# A nanobody against an archaeal halobacterial output domain

The starting design was a nanobody set against a helical stretch and a neighbouring strand of its target, a halobacterial output domain-containing protein from Archaea.

Target: MSQHQDNELEKTPGYTTETELVRRYDRPVKVSDAVTSTVTEAIDQWSELSTSPPLWEFVDADKLDGLFKTKANDDSTFRPSVEFNFQGCRVVVLYGPSIRVIIDRYP

Starting design: QVQLVESGGGLVQAGDSLRLSCAASGRLDDDDAIGWFRQALGKEREFVAVILIKGDVKYYTDSVKGRFTISRDNAKNTVYLQMNSLKPEDTAVYYCARAKPTYEPDFELESEYDYWGQGTQVTVSS

The predicted pose of the binder on its target:
């Protein structure tokens, strides 16, 4: 799945507000890579966040990727999600035709 | 050896809440995952939710997403399943289970879990 069907005229990669940062990633992409990219942008946008300690000292990247490995391929109606907290923010991953990563600054 | 004991089940009405507990007898470490499964009468046991101890990473099946919350209390070595907005279709025996996966696990598969509790009955009446 390389393309999102419902946004053909205006493909928006994501959005940022004062309290929320959302990014969309077309597959194929590892969930851990999508999370890394989104967290990096949040650190750049919000001064209370930092690169220390590193995200992957806190969350196991291989296990995170494994949560989605076998469920993603053929069921277009299945929308699993993951959540965890990082530096006071709530991180949510929504898996589907694309991957959406949501970082909520004040959950 | 790890023993798991579920508690908190009961009979409630649709729309009510319940909180299930899964107390572990041994220490849970960063490699562990604790999952909740349920089995309705006459059906196969199905995955509900899992928490990965490292990072408290939480993953939910679609039918409970937004209604159920998995969490843990490290000091008490206990994992919780908070079940809100209960429906008659949530009626089942609920089991907690421990996995210590090594590489690219499928946490929805029962075979990933090596220790299981005895289960606790949740009954939701209309």
């Amino acid at each position: 799945m390389s393309q999102h069907q419902d946004n053909e005229l205006e493909k928006t990669p994501g959005y940022t507000t004062e309290t929320e940062l959302v990014r969309r990633y077309d597959r194929p992409v590892k969930v851990s890579d999508a999370v890394t990219s989104t967290v990096t942008e949040a650190i750049d946008q919000w001064s209370e966040l930092s690169t220390s300690p590193p995200l992957w000292e806190f969350v196991d990247a291989d296990k995170l990727d494994g949560l989605f490995k076998t469920k993603a391929n053929d069921d277009s109606t299945f929308r699993p999600s993951v959540e965890f907290n990082f530096q006071g923010c709530r991180v949510v991953v929504l898996y589907g035709p694309s991957i959406r990563v949501i970082i909520d600054r004040y959950p | 050896q790890v023993q798991l004991v579920e508690s908190g089940g009961g009979l409630v009405q649709a729309g009510d809440s319940l909180r299930l507990s899964c107390a572990a007898s041994g220490r849970l470490d960063d490699d562990d995952a604790i999952g909740w499964f349920r089995q309705a009468l006459g059906k196969e046991r199905e995955f509900v939710a899992v928490i990965l101890i490292k990072g408290d990473v939480k993953y939910y099946t679609d039918s409970v997403k937004g209604r159920f919350t998995i969490s843990r209390d490290n000091a008490k070595n206990t994992v919780y399943l908070q079940m809100n907005s209960l429906k008659p279709e949530d009626t089942a025996v609920y089991y907690c289970a421990r996995a210590k996966p090594t590489y690219e696990p499928d946490f929805e598969l029962e075979s990933e879990y090596d220790y299981w509790g005895q289960g606790t009955q949740v009954t939701v009446s209309s």

Numbering runs sequentially along each chain, without an antibody scheme. All structures and mutation effects were computed, and none was measured experimentally.

In CDR2, V57 and Y59 lay on hydrophobic target residues, while K58 paired backbones with target E83. Framework residues D62 and K65 hydrogen-bonded to the backbone of target R79. D31 in CDR1 and E104 and E108 in CDR3 formed salt bridges with target K63, K69 and K71, respectively.

Each step mutated the best design so far, called the reference, and was compared with it.

## Step 1: K58→L + Y103→F + E104→N

K58 rested on target E83, Y103 had no steady contact, and E104 paired with target K69. The modelled interaction got stronger, and this variant became the reference.

L58 kept the backbone bond, which needs no particular side chain, and F103 stayed free. N104 hydrogen-bonded to target K69, which binder D106 now also touched. No single mutation could be credited.

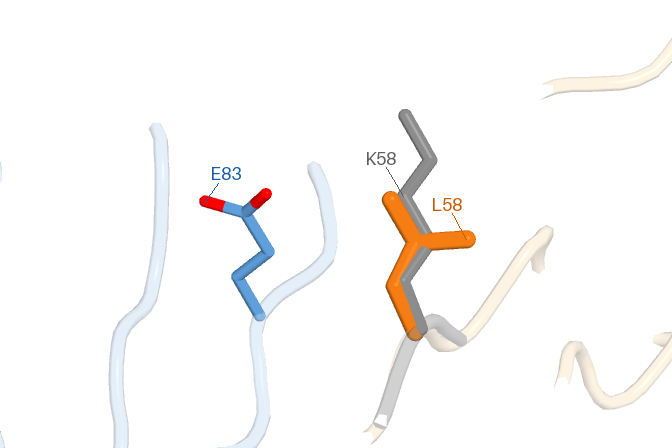
K58→L beside target E83, with the old side chain gray, the new one orange and the target's residues blue. Only one of the repeated predictions is pictured each time, with dashes for its possible hydrogen bonds; a bond that most other predictions lack is treated as absent in the text.

## Step 2: V57→K

V57 sat against target V59 and F84. Lysine was predicted to be very harmful, and the reference stayed. No reliable pose emerged, probably because this hydrophobic patch could not accommodate a long, charged side chain.

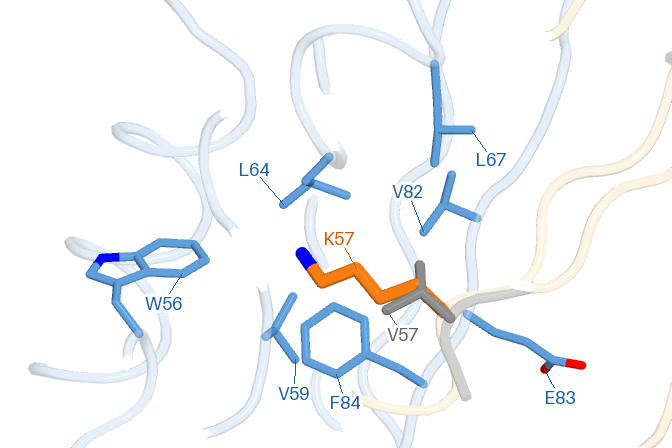
V57→K laid onto the earlier pose, near target V59, L64 and F84.

## Step 3: L58→K + A99→G + D114→T

L58 lay along target E83, while A99 and D114 in CDR3 had no steady partner. The modelled interaction got weaker, so the set was dropped.

K58 kept leucine's contacts. Elsewhere, binder L52 lost target L67, Y59 lost target F68, and D106 traded its hydrogen bond to target T70 for packing, suggesting an indirect shift of the loops.

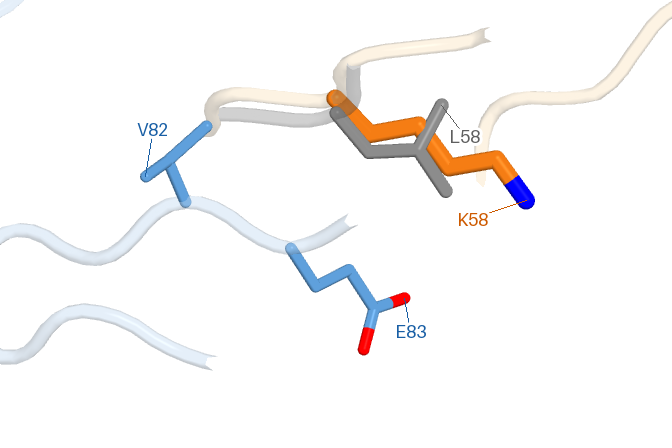
L58→K beside target V82 and E83.

## Step 4: D56→V

D56 in CDR2 only grazed target E83 and F84. Valine made the modelled interaction much weaker and was rejected.

The binder could not be placed with confidence, which such light contacts did not explain. Aspartate may have supported a loop turn that suited a β-branched residue poorly.

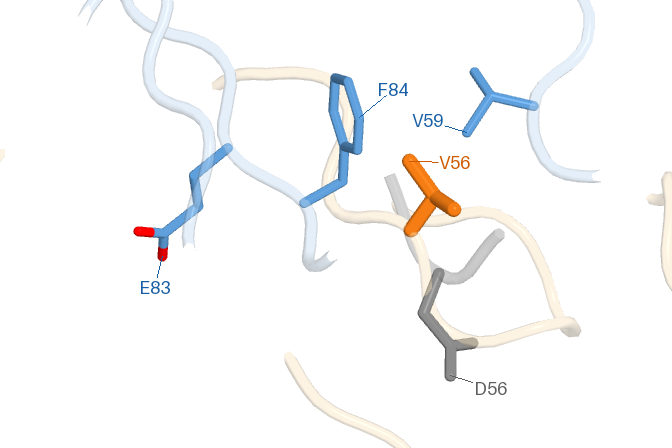
D56→V laid onto the earlier pose, near target V59, E83 and F84.

## Step 5: N104→K

N104 touched and hydrogen-bonded to target K69. Lysine was predicted to be harmless but no help, leaving the reference unchanged.

K104 bonded to target K69 through its backbone and approached the like charge of target K30. This position seemed to tolerate different polar side chains.

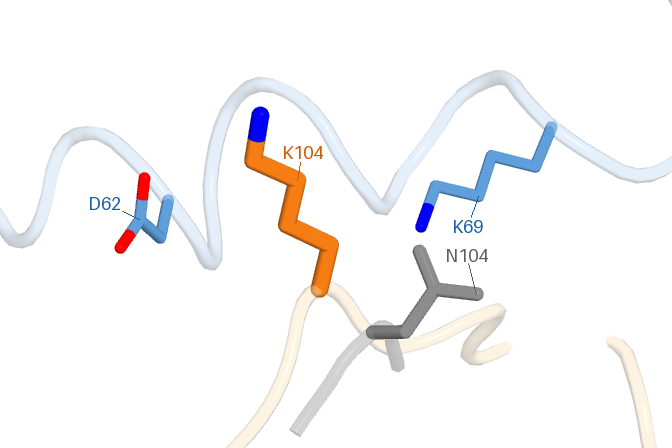
N104→K with target D62 and K69.

## Step 6: A99→N

A99, near the base of CDR3, made no steady contact with the target. Asparagine was predicted to be helpful and entered the reference.

N99 had no steady partner either, so contacts did not explain the gain. It may have influenced the shape of CDR3.

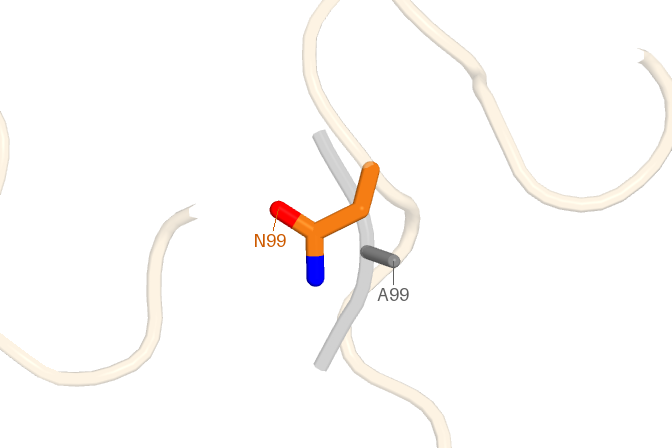
A99→N, with no target residue close enough to be drawn.

## Step 7: G55→I + D56→E + Y59→I

G55 and D56 lightly brushed the target around F84. Y59 nestled among target L67, F68, P80 and V82 and hydrogen-bonded to the L67 backbone. The modelled interaction got much weaker, and nothing was kept.

No dependable pose was found. Losing the aromatic ring or straining the turn by replacing glycine could each have been responsible.

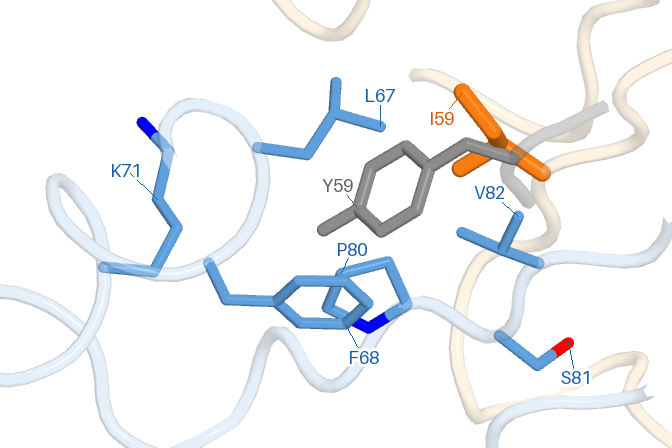
Y59→I among target L67, F68, P80 and V82.

## Step 8: D31→F + V57→I + L58→M

D31 formed a salt bridge and a backbone hydrogen bond with target K63. V57 touched target V59 and F84, and L58 touched target E83. The combination was predicted to be very harmful and was discarded.

F31 had no steady contact, I57 additionally reached target L64, and M58 behaved like leucine. Binder Y59 lost its hydrogen bond, and K65 lost a salt bridge to target D6. The missing polar contacts plausibly outweighed the added packing.

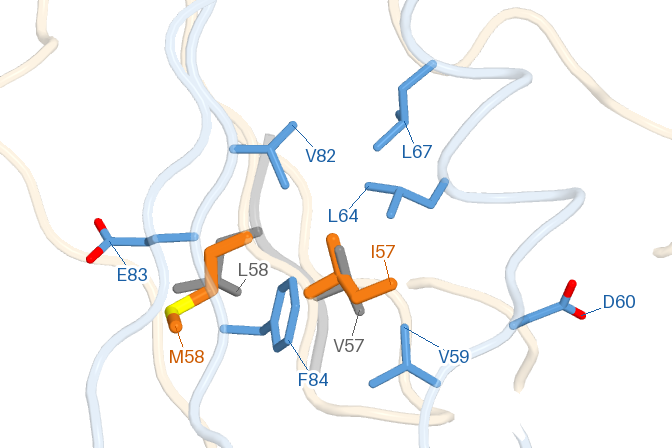
V57→I + L58→M near target V59, L64, E83 and F84.

## Step 9: D56→N + Y59→T + E108→D

D56 skimmed the target strand, Y59 filled its hydrophobic site, and E108 paired with target K71. A much weaker modelled interaction left the reference in place.

N56 still skimmed the strand. T59 bonded to the backbone of target S81 but kept only V82 as a packing partner, while binder Y60 lost its backbone bond to that serine. D108 merely grazed target T70. The shorter side chains at 59 and 108 probably lacked the necessary reach.

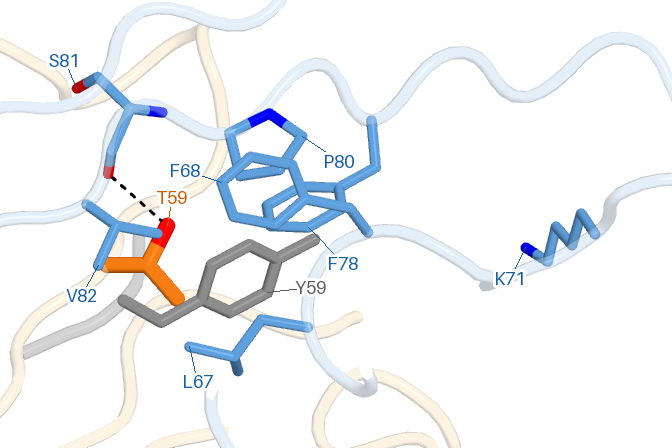
Y59→T with target L67, F68, S81 and V82.

## Step 10: P105→N

P105 in CDR3 made glancing contact with target G66 and K69. The modelled interaction was essentially unchanged, and proline stayed. N105 brushed more of the helix without gripping it, suggesting that proline's rigidity was dispensable here.

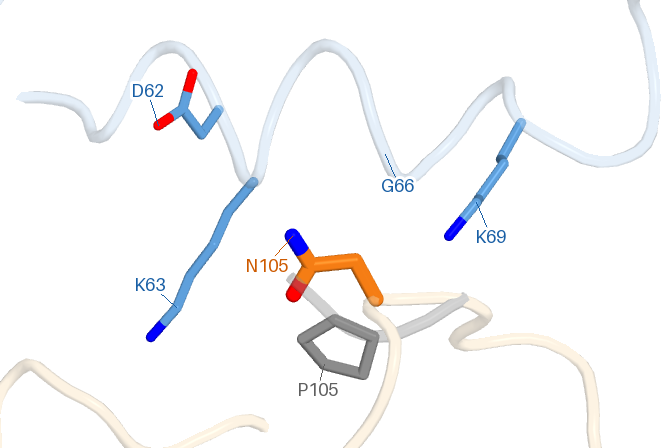
P105→N near target D62, K63, G66 and K69.

## Step 11: F107→D + E108→M + E112→G

In CDR3, F107 lay on target K63 and L67, E108 paired with target K71, and E112 had no steady contact. The modelled interaction got much stronger, giving a new reference.

M108 now covered target K63, G66 and L67, and binder L109 gained target T70. D107 and G112 had no steady partners, and N104 lost a backbone bond to target K69. The loop had apparently shifted, letting flexible methionine take over from phenylalanine and fit close to the helix, where glycine leaves room. The three mutations were not tested separately.

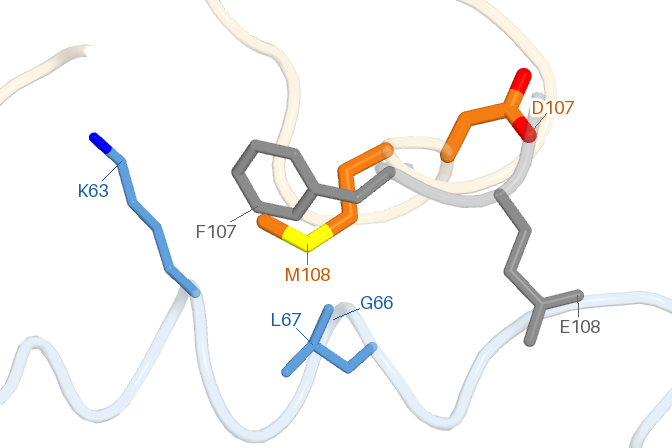
F107→D + E108→M near target K63, G66 and L67, with the old binder laid onto the new pose.

## Step 12: L52→F + G55→Q + D106→L

L52 in CDR2 leaned on target K63 and L67, and G55 grazed target F58, V59 and F84. D106 by now formed a salt bridge with target K69. Predicted to be very harmful, the set was rejected.

The variant had no trustworthy pose. Crowding in CDR2 and loss of the charge pair were both plausible causes.

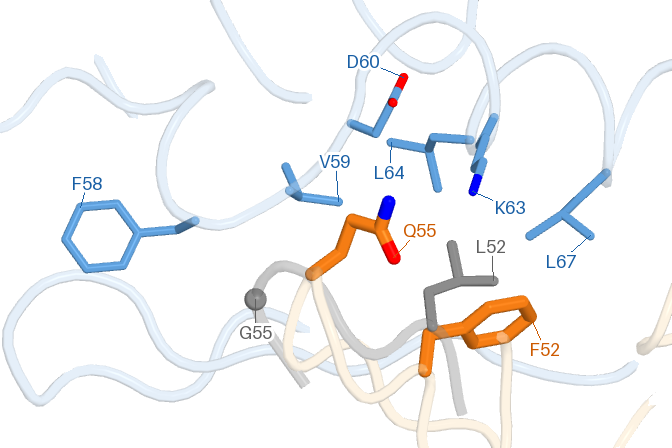
L52→F + G55→Q near target F58, V59, K63 and L67.

## Step 13: L52→P + Y59→W + D106→E

L52 and Y59 both touched target L67, while D106 paired with target K69. The modelled interaction weakened greatly, and the reference held.

Placement of the binder became uncertain. Although glutamate preserved the charge, proline may have distorted CDR2, and tryptophan may have been too large for the tyrosine site.

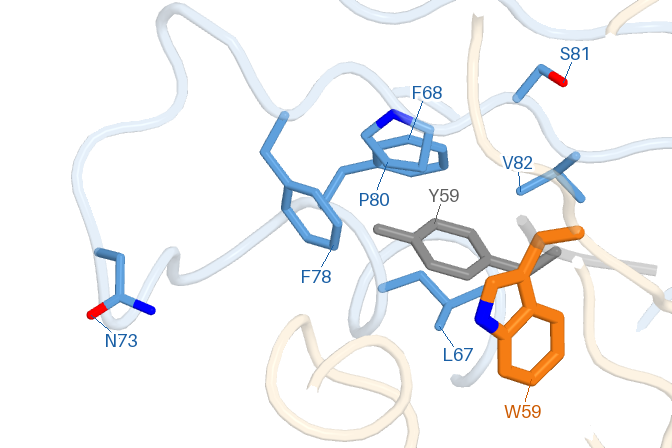
Y59→W among target L67, F68, P80 and V82.

## Step 14: L52→V + L58→F + P105→K

L52 rested on the target helix, L58 ran along the strand, and P105 brushed target D62, K63 and G66. These mutations were predicted to be very harmful together and were not retained.

No convincing pose remained. Valine may have fallen short of the helix, or lysine may have been repelled by target K63. The role of the new F58 was unclear.

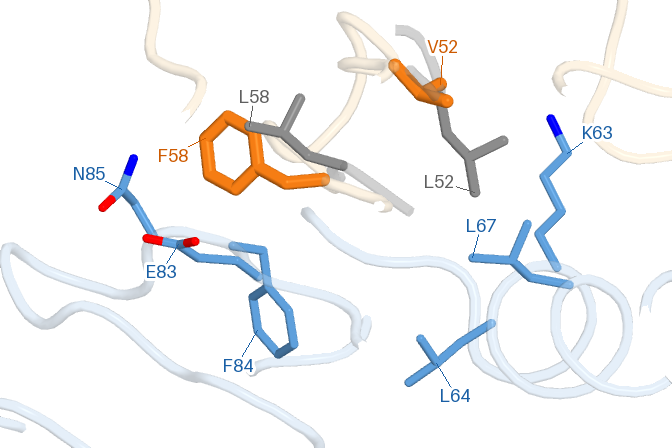
L52→V + L58→F near target K63, L67, E83 and F84.

## Step 15: D30→T + Y59→N + D106→K

D30 in CDR1 scarcely reached target K63, Y59 occupied its hydrophobic site, and D106 paired with target K69. The modelled interaction got far weaker, so the reference stood.

The complex could not be modelled reliably. Likely liabilities were the lost ring and a positive charge facing target K69.

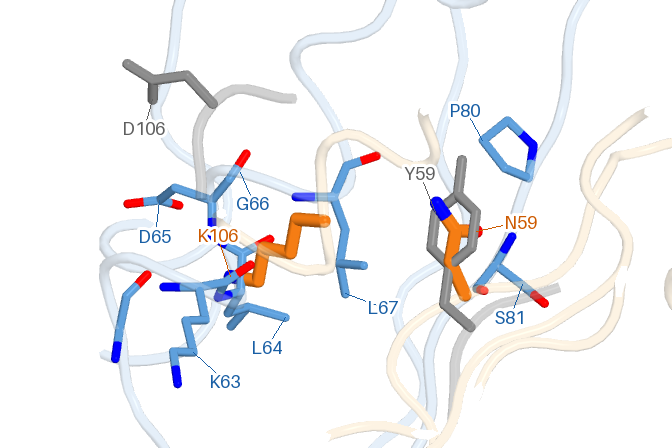
Y59→N + D106→K laid onto the earlier pose, near target G66, L67 and P80.

## Step 16: D106→V

D106, the salt-bridge partner of target K69, was mutated alone. Valine was predicted to be very harmful and was discarded.

V106 only brushed target G66, K69 and T70. Binder M108 lost target K63, and binder D62 lost target F78 and R79. The salt bridge therefore seemed to help seat the wider interface.

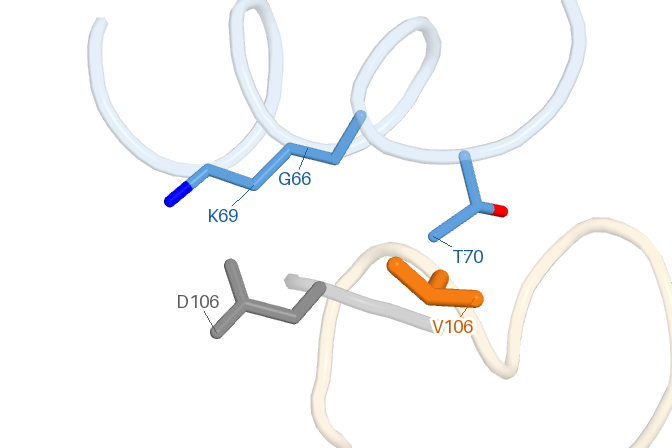
D106→V beside target G66, K69 and T70.

## Step 17: D56→I

D56 still made only light contact with target E83 and F84. With isoleucine the modelled interaction got much weaker, and aspartate stayed.

As with valine, no reliable pose emerged. This supported a structural role for D56 that hydrophobic, β-branched residues could not fill.

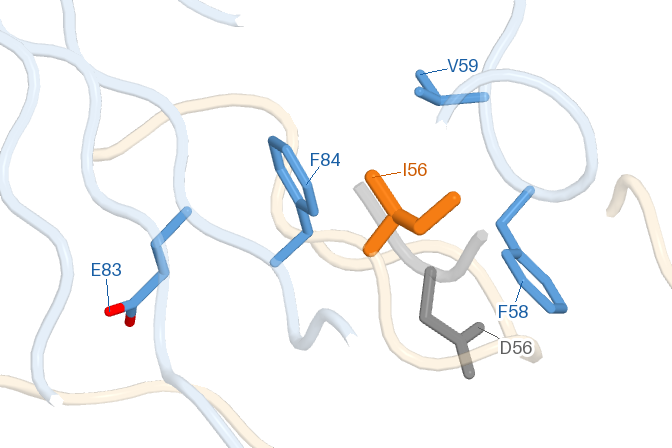
D56→I near target F58, V59, E83 and F84.

## Step 18: V57→M + L58→Y + D106→T

V57 touched target V59 and F84, L58 lay along target E83, and D106 paired with target K69. The set was predicted to be very harmful and was dropped.

The pose was unresolved. Given step 16, losing the aspartate may have sufficed, so the larger CDR2 side chains could not be judged.

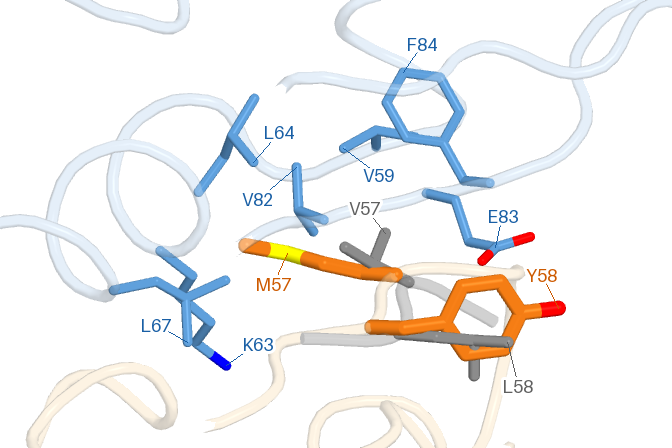
V57→M + L58→Y laid onto the earlier pose, near target V59, E83 and F84.

## Step 19: L58→K + N99→G + M108→Y

L58 touched target E83, N99 had no steady contact, and M108 covered target K63, G66 and L67. The modelled interaction stayed about level, and the reference was retained.

K58 kept the strand contacts, and G99 remained free. Y108 moved to target T70 and A72, while binder F103 settled on target G66 and L67. That replacement cover on the helix may have compensated for the missing methionine.

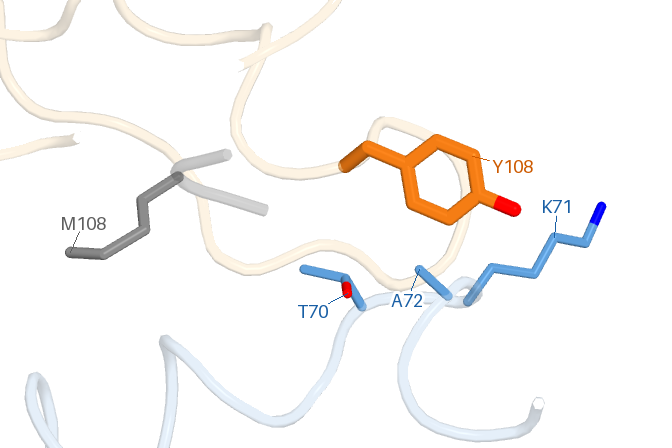
M108→Y near target T70, K71 and A72, with the old binder laid onto the new pose.

## The resulting design

The best design came from step 11 and carried K58→L + A99→N + Y103→F + E104→N + F107→D + E108→M + E112→G. Its interface was confidently predicted, and its modelled interaction was much stronger than that of the starting design.

Final design: QVQLVESGGGLVQAGDSLRLSCAASGRLDDDDAIGWFRQALGKEREFVAVILIKGDVLYYTDSVKGRFTISRDNAKNTVYLQMNSLKPEDTAVYYCARNKPTFNPDDMLESGYDYWGQGTQVTVSS

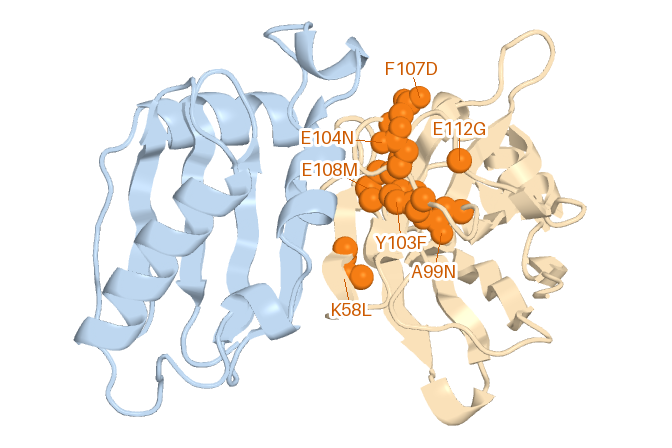
The final complex, with the target pale blue, the binder pale orange and the side chains that differ from the start as orange spheres.

## What this target wants from a binder

The predictions favored a hydrophobic centre built on CDR2: leucine at 52 against target K63 and L67, compact valine at 57 against target V59 and F84, and tyrosine at 59 among target L67, F68, P80 and V82. Binder positions 58 and 60 paired backbones with the target strand, and framework D62 and K65 held target R79.

They also favored nonpolar cover from CDR3 over target G66, L67 and T70, supplied by M108 and L109, with aspartates at 31 and 106 facing target K63 and K69. Positions 104 and 105 tolerated the polar replacements tested singly, and asparagine was preferred to alanine at 99 despite making no steady contact.

The clearest things to avoid, each shown by single mutations, were lysine at 57, β-branched hydrophobic residues at 56, and valine in place of the acid at 106. Every variant that replaced D31, L52, G55 or Y59 was also predicted to be very harmful, but those mutations always came with others, so their individual costs remained uncertain.